A tryptophan on a helix of the target, an acylphosphatase from Pseudomonadota, is the landmark of this binding site. The surrounding surface offers valines and prolines, a histidine, several arginines and a glycine-rich loop. The binder is a helical miniprotein of 81 residues.

Target sequence: MNTSPAVRRLLVSGLVQGVGYRHATTVVAARLAVHGWVRNLADGRVEVAVWGEAEAVARLIAWTRQGPPAGRVDGVLVEEGPAAWSGAATGFVQRPTAAGPEAL

Starting binder sequence: SLSPMDRGMGKEMHDYFANSPELRKSYRKSLESMPLSELQTDVKNNSVLVKDKENYKKKHGSYPKTKEQYIDLRMAVPARR

Backbone model:
Amino acid sequence: MNTSPAVRRLLVSGLVQGVGYRHATTVVAARLAVHGWVRNLADGRVEVAVWGEAEAVARLIAWTRQGPPAGRVDGVLVEEGPAAWSGAATGFVQRPTAAGPEAL
Amino acid sequence: SLSPMDRGMGKEMHDYFANSPELRKSYRKSLESMPLSELQTDVKNNSVLVKDKENYKKKHGSYPKTKEQYIDLRMAVPARR
């Protein structure tokens, strides 16, 4: 039995900025009751930090591979995130654009 | 890998976003909360929006300049799948 939260960092590539990706991610995350944030990166990727119940996180990841209808997802790199994220905050928000991905 | 249920949920959510006036309205509100400079930067940094910017010019006679015009461009981006 796995009672620990899943904590993941996603790096999403493709036609993913300017197409409603971040907004759609916040809507899906809220419906799945997962926590974290989403932001654009200066290199054109989208970065997602997500934590919560393992099945719900897996469902969020599945959504990110699909994305909104105006976009085209070419790939999603999934990495374990630091455990400290899961103790920090609840909710799921957009963050300002960053020069590069969060250091893990 | 994804189960059939997870792929079905992903498609269902995708179709929901494509066909929901409520989600299009909330998307527009999210764009309205952004500063013009961020909207301009999003277009500049996203080379794949070049076609959409040209389509805007063809329809409206000029490229977008105001925040509302940039939002209109973003709302008109077609489904690509």

Every structure and outcome here reflects how a prediction model sees the interface, and none is a laboratory measurement. Each mutant carries one or more swaps in the binder and is compared with its parent, the incumbent, which is the best design so far.

## Position 10

What happens when G10L gives a glycine in the first helix a side chain?

The mutant outperforms the starting design in silico and becomes the incumbent. Gly10 only grazes the target's Trp63 and Gln66, whereas Leu10 rests against Ala62 and Trp63 and hydrogen-bonds through its backbone to Gln66. Leucine probably covers hydrophobic surface that glycine leaves open.

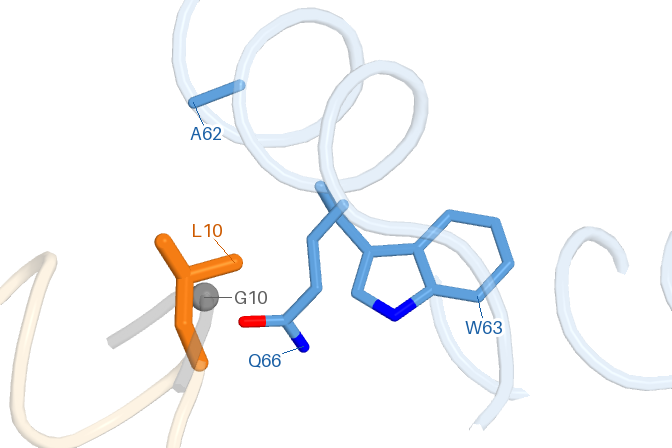
G10L, with the old residue in gray, the new in orange, and the target's Ala62, Trp63 and Gln66 in blue. In every panel, a dashed line is a polar contact in that particular model; some don't hold up in repeat predictions, and the text doesn't count them.

## Position 80

How does R80H, in the fifth helix, fare?

Predicted binding is about the same, so Arg80 stays. Histidine gives up arginine's contacts with the target's Leu15, Pro69 and Ala70, and the binder loses hydrogen bonds to the target's Gly18 and Gly20. New contacts from binder Glu38 to target Pro96 and Thr97 may compensate.

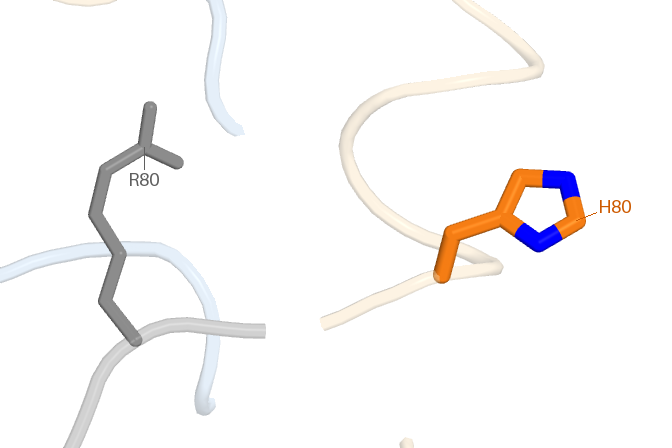
R80H, with the old binder laid onto the new pose.

## Position 9

What does an aromatic ring bring to the first helix in M9F?

The swap is predicted to strengthen binding and is kept. Met9 lies against the target's Arg59, while Phe9 also reaches Val28 and Leu32, plausibly extending the hydrophobic interface. Elsewhere, binder Met5 gains contact with target Arg59, and binder Glu38 bonds to the backbone of target Thr97.

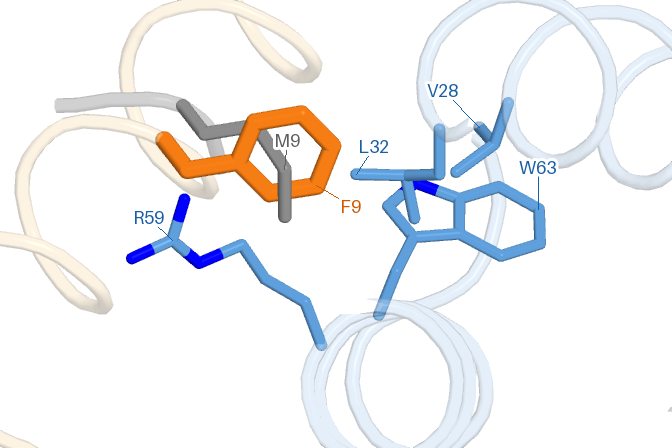
M9F beside the target's Val28, Leu32, Arg59 and Trp63.

## Position 17

And the opposite exchange, F17M, further along that helix?

This mutant is predicted to bind more tightly and takes over. Met17 keeps phenylalanine's contacts with the target's Ala24, Trp63 and Pro69 but leaves Val27 and Val28, and binder Leu23 now meets target Val27. A flexible chain may fit here more comfortably than a rigid ring.

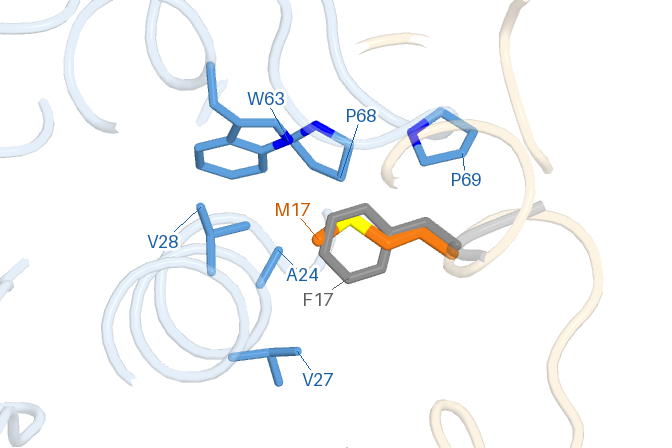
F17M among the target's Ala24, Val27, Val28, Trp63, Pro68 and Pro69.

## Positions 10 and 12

How does the first helix take L10F+E12A?

The mutant underperforms badly in silico and is dropped. Phe10 still meets the target's Ala62 and Trp63 but loses Gln66, and Ala12 cannot keep glutamate's salt bridge to target Arg31. Binder Met13 also comes away from target Val28 and Trp63. Crowding by the ring, the lost charge or both could be responsible.

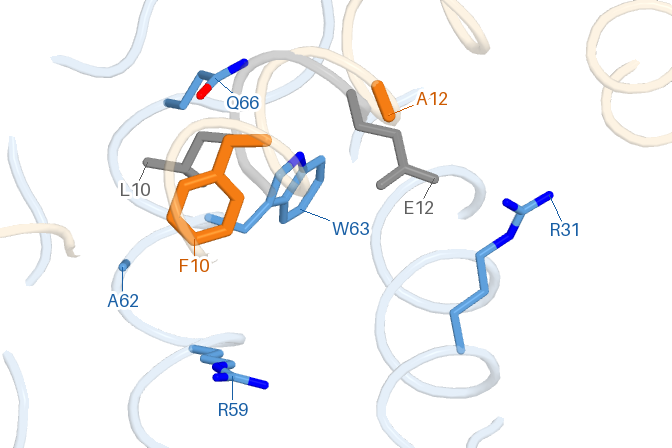
L10F+E12A with the target's Arg31, Arg59, Ala62, Trp63 and Gln66.

## Position 30

What follows when S30G removes a side chain from the second helix?

Binding is predicted to weaken greatly, so Ser30 stays. Serine sits against the target's His23, whereas glycine makes a backbone hydrogen bond with target Gly18 in a shifted pose. Binder Ser26 loses its hydrogen bond to target His23, as does binder Tyr27 to target Gly20. A side chain here may help hold the helix in register.

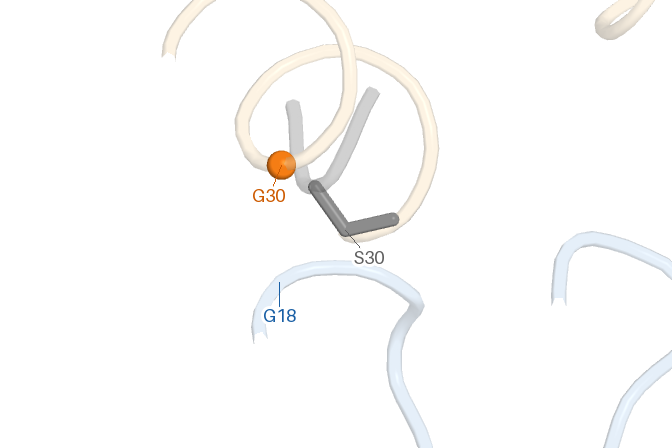
S30G near the target's Gly18, with the old binder laid onto the new pose.

## Positions 30 and 78

What comes of placing asparagines in the second and fifth helices with S30N+P78N?

The pair outperforms the incumbent in silico, and both swaps carry forward. Asn30 keeps the contact with target His23 and adds a hydrogen bond to target Gln94. Asn78, like the proline, only skims target Ala70, though removing a proline could ease its helix. Neither swap can be credited alone.

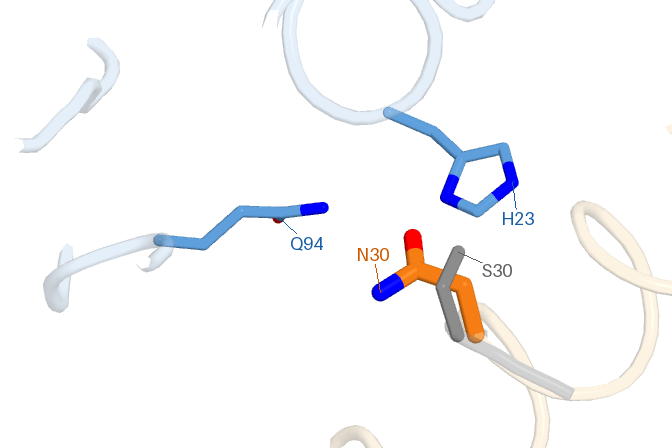
S30N with the target's His23 and Gln94.

## Position 74

Does R74N, which removes a charge from the fifth helix, matter?

The prediction hardly moves, and Arg74 remains. Asparagine ends the close approach of like charges at the target's Arg22, but also loses most of the contact with target Gly18. The two effects may cancel.

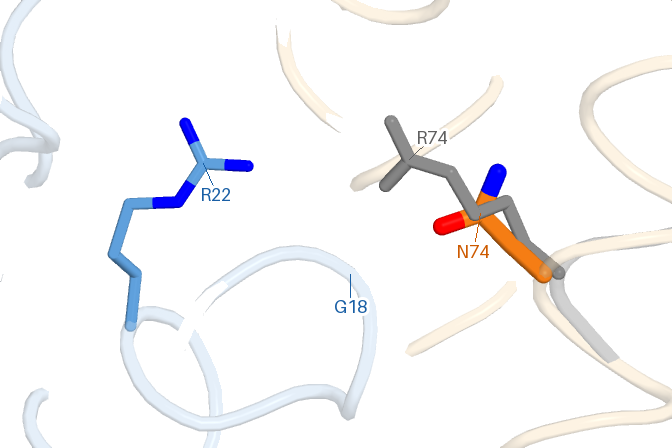
R74N near the target's Gly18 and Arg22.

## Positions 23 and 34

What is the effect of L23Y+M34Q, in the second helix and the following loop?

Together the swaps are predicted to strengthen binding, making a new incumbent. Leu23 by now only brushes the target's His23 and Val27, while the larger Tyr23 settles against both. Position 34 stays marginal to target Arg22 and Gln94, and binder Leu10 loses some packing. The contacts point toward tyrosine, but its effect is not isolated.

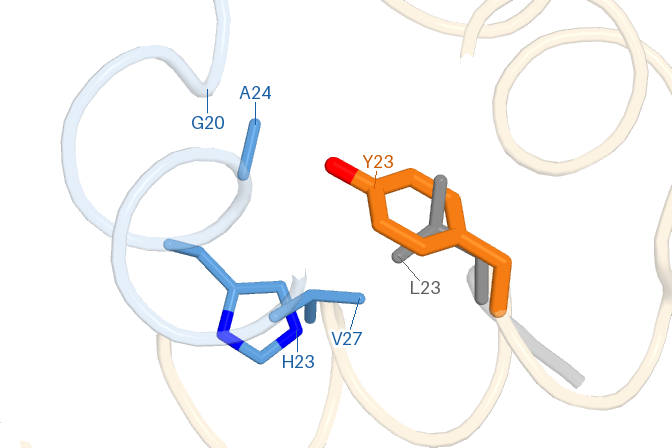
L23Y beside the target's Gly20, His23, Ala24 and Val27.

## Position 51

What does shortening a lysine in the fourth helix do in K51S?

The mutant ties in silico and is set aside. Neither residue holds a contact with the target, and a lost hydrogen bond from binder Arg74 to target Gly18 has no evident cost.

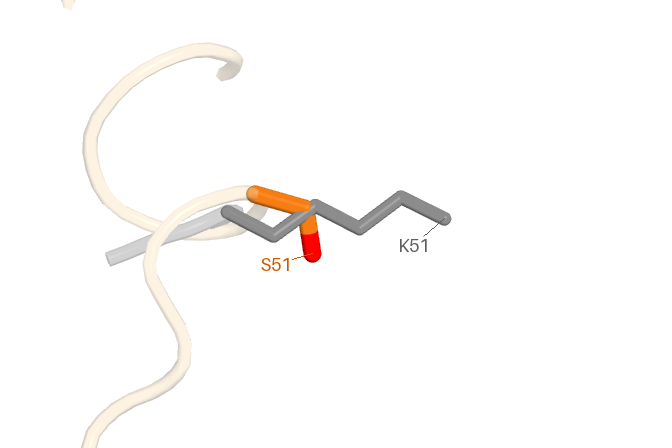
A close-up of K51S.

## Positions 59 and 70

How does K59E+Y70L, spanning the fourth and fifth helices, compare?

Predicted binding is essentially unchanged, and the incumbent stands. One swap reverses a charge and the other removes a ring, but neither position engages the target before or after.

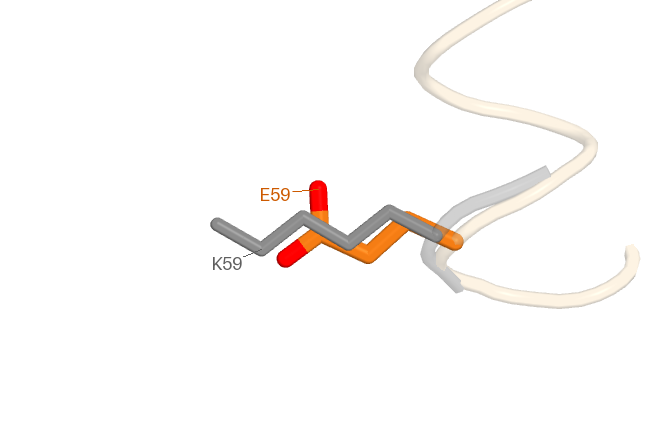
A close-up of K59E.

## Position 22

What if E22L makes the second helix more hydrophobic?

It makes no clear difference in silico, so Glu22 is retained. Like glutamate, leucine finds no lasting partner on the target, so it presumably buries nothing useful.

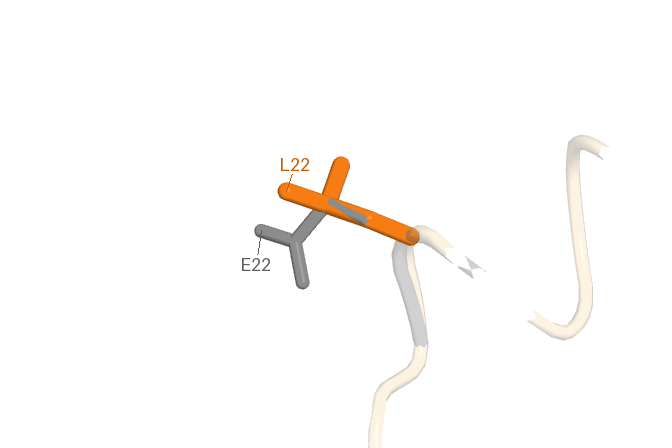
A close-up of E22L.

## Position 41

Does an extra acid in the third helix, T41D, change anything?

The mutant is predicted to bind about as well and is not adopted. Although neighboring Asp42 pairs with the target's Arg22, neither threonine nor aspartate at 41 makes a persistent contact.

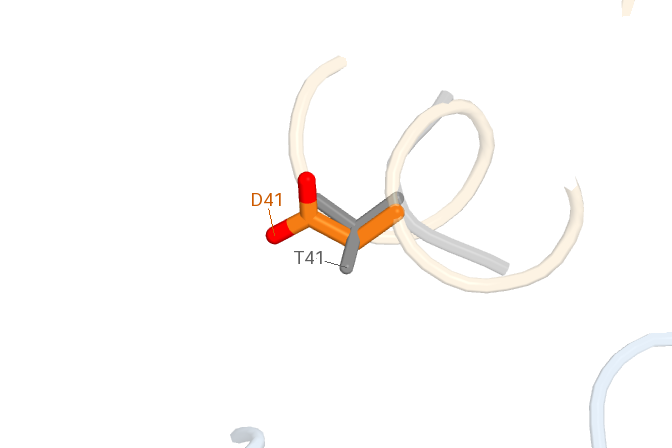
A close-up of T41D.

## Positions 27 and 46

What results from Y27H+N46W, in the second helix and a later loop?

This mutant is predicted to bind far more weakly and is discarded. His27 still meets the target's His23 but loses tyrosine's packing and hydrogen bond at Gly20. Trp46 loses asparagine's hold on target Gln17, including a bond to its backbone. Contacts elsewhere rearrange too. Releasing the target's glycine-rich loop is a likely cause, though the swaps' shares are unknown.

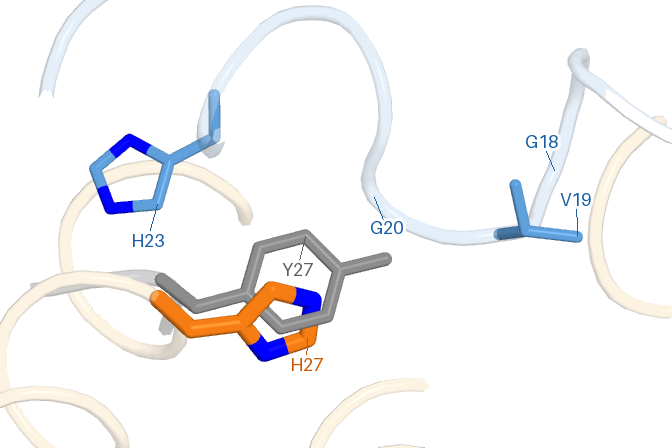
Y27H with the target's Gly18, Val19, Gly20 and His23.

## Positions 7 and 52

How do the charge-preserving swaps R7K+D52E, in the first and fourth helices, perform?

They finish level with the incumbent in silico, and neither is kept. Both positions lack stable target contacts. Binder Asn46 and Val48 release the target's Gln17 and Leu15, perhaps offset by binder Asn45 meeting target Gln17 and Gly44.

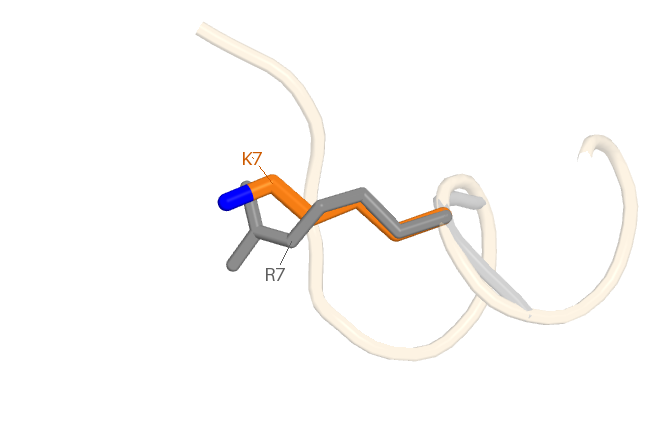
A close-up of R7K.

## Positions 30 and 44

What happens when N30S+K44R restores the serine and alters the third helix?

Predicted binding holds steady, and the incumbent is unchanged. Ser30 touches target His23 and hydrogen-bonds to target Gln94 just as asparagine does, while neither residue at 44 engages the target. This suggests that either small polar side chain serves at 30.

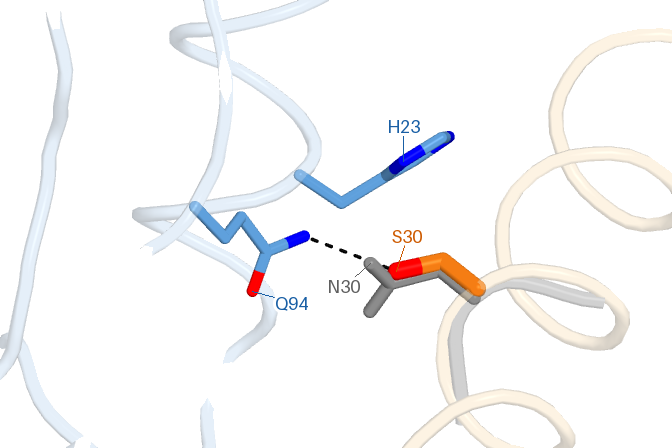
N30S with the target's His23 and Gln94.

## Position 7

What does R7K do by itself?

It matches the incumbent in silico, so Arg7 stays. The first helix keeps its charge, and neither side chain has a regular partner on the target.

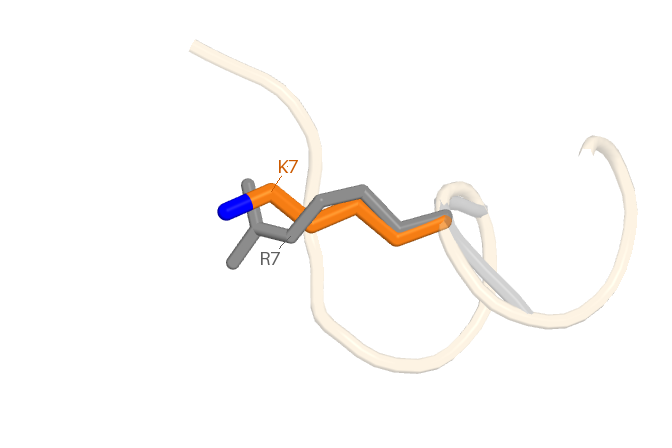
R7K alone, in close-up.

## What the target asks of a binder

The best design carries G10L+M9F+F17M+S30N+P78N+L23Y+M34Q. It far outperforms the start in silico, and its interface is predicted with confidence.

Final binder sequence: SLSPMDRGFLKEMHDYMANSPEYRKSYRKNLESQPLSELQTDVKNNSVLVKDKENYKKKHGSYPKTKEQYIDLRMAVNARR

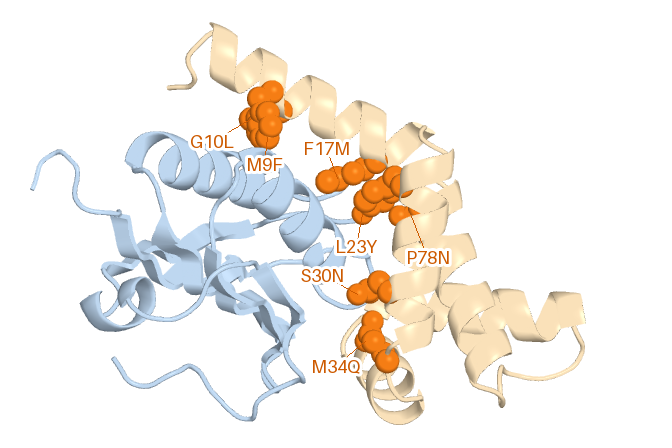
The final complex, with the target in pale blue, the binder in pale orange and the changed side chains as orange spheres.

The predictions favor a hydrophobic face on the binder's first helix: phenylalanine at 9 against the target's Val28 and Leu32, and leucine at 10 and methionines at 13 and 17 around its Trp63. Acids at binder positions 6 and 12 flank this face, pairing with target Arg59 and Arg31.

Around the target's His23, the favored design places tyrosines at 23 and 27, serine at 26, and a small polar residue at 30. Binder Tyr27 and Asn46 hydrogen-bond to the backbone of the glycine-rich loop, and binder Glu38 and Asp42 pair with target Arg22.

The predictions argue against glycine at 30, against phenylalanine at 10 combined with loss of the acid at 12, and against histidine at 27 combined with tryptophan at 46. Swaps confined to positions without target contact leave predicted binding about where it is.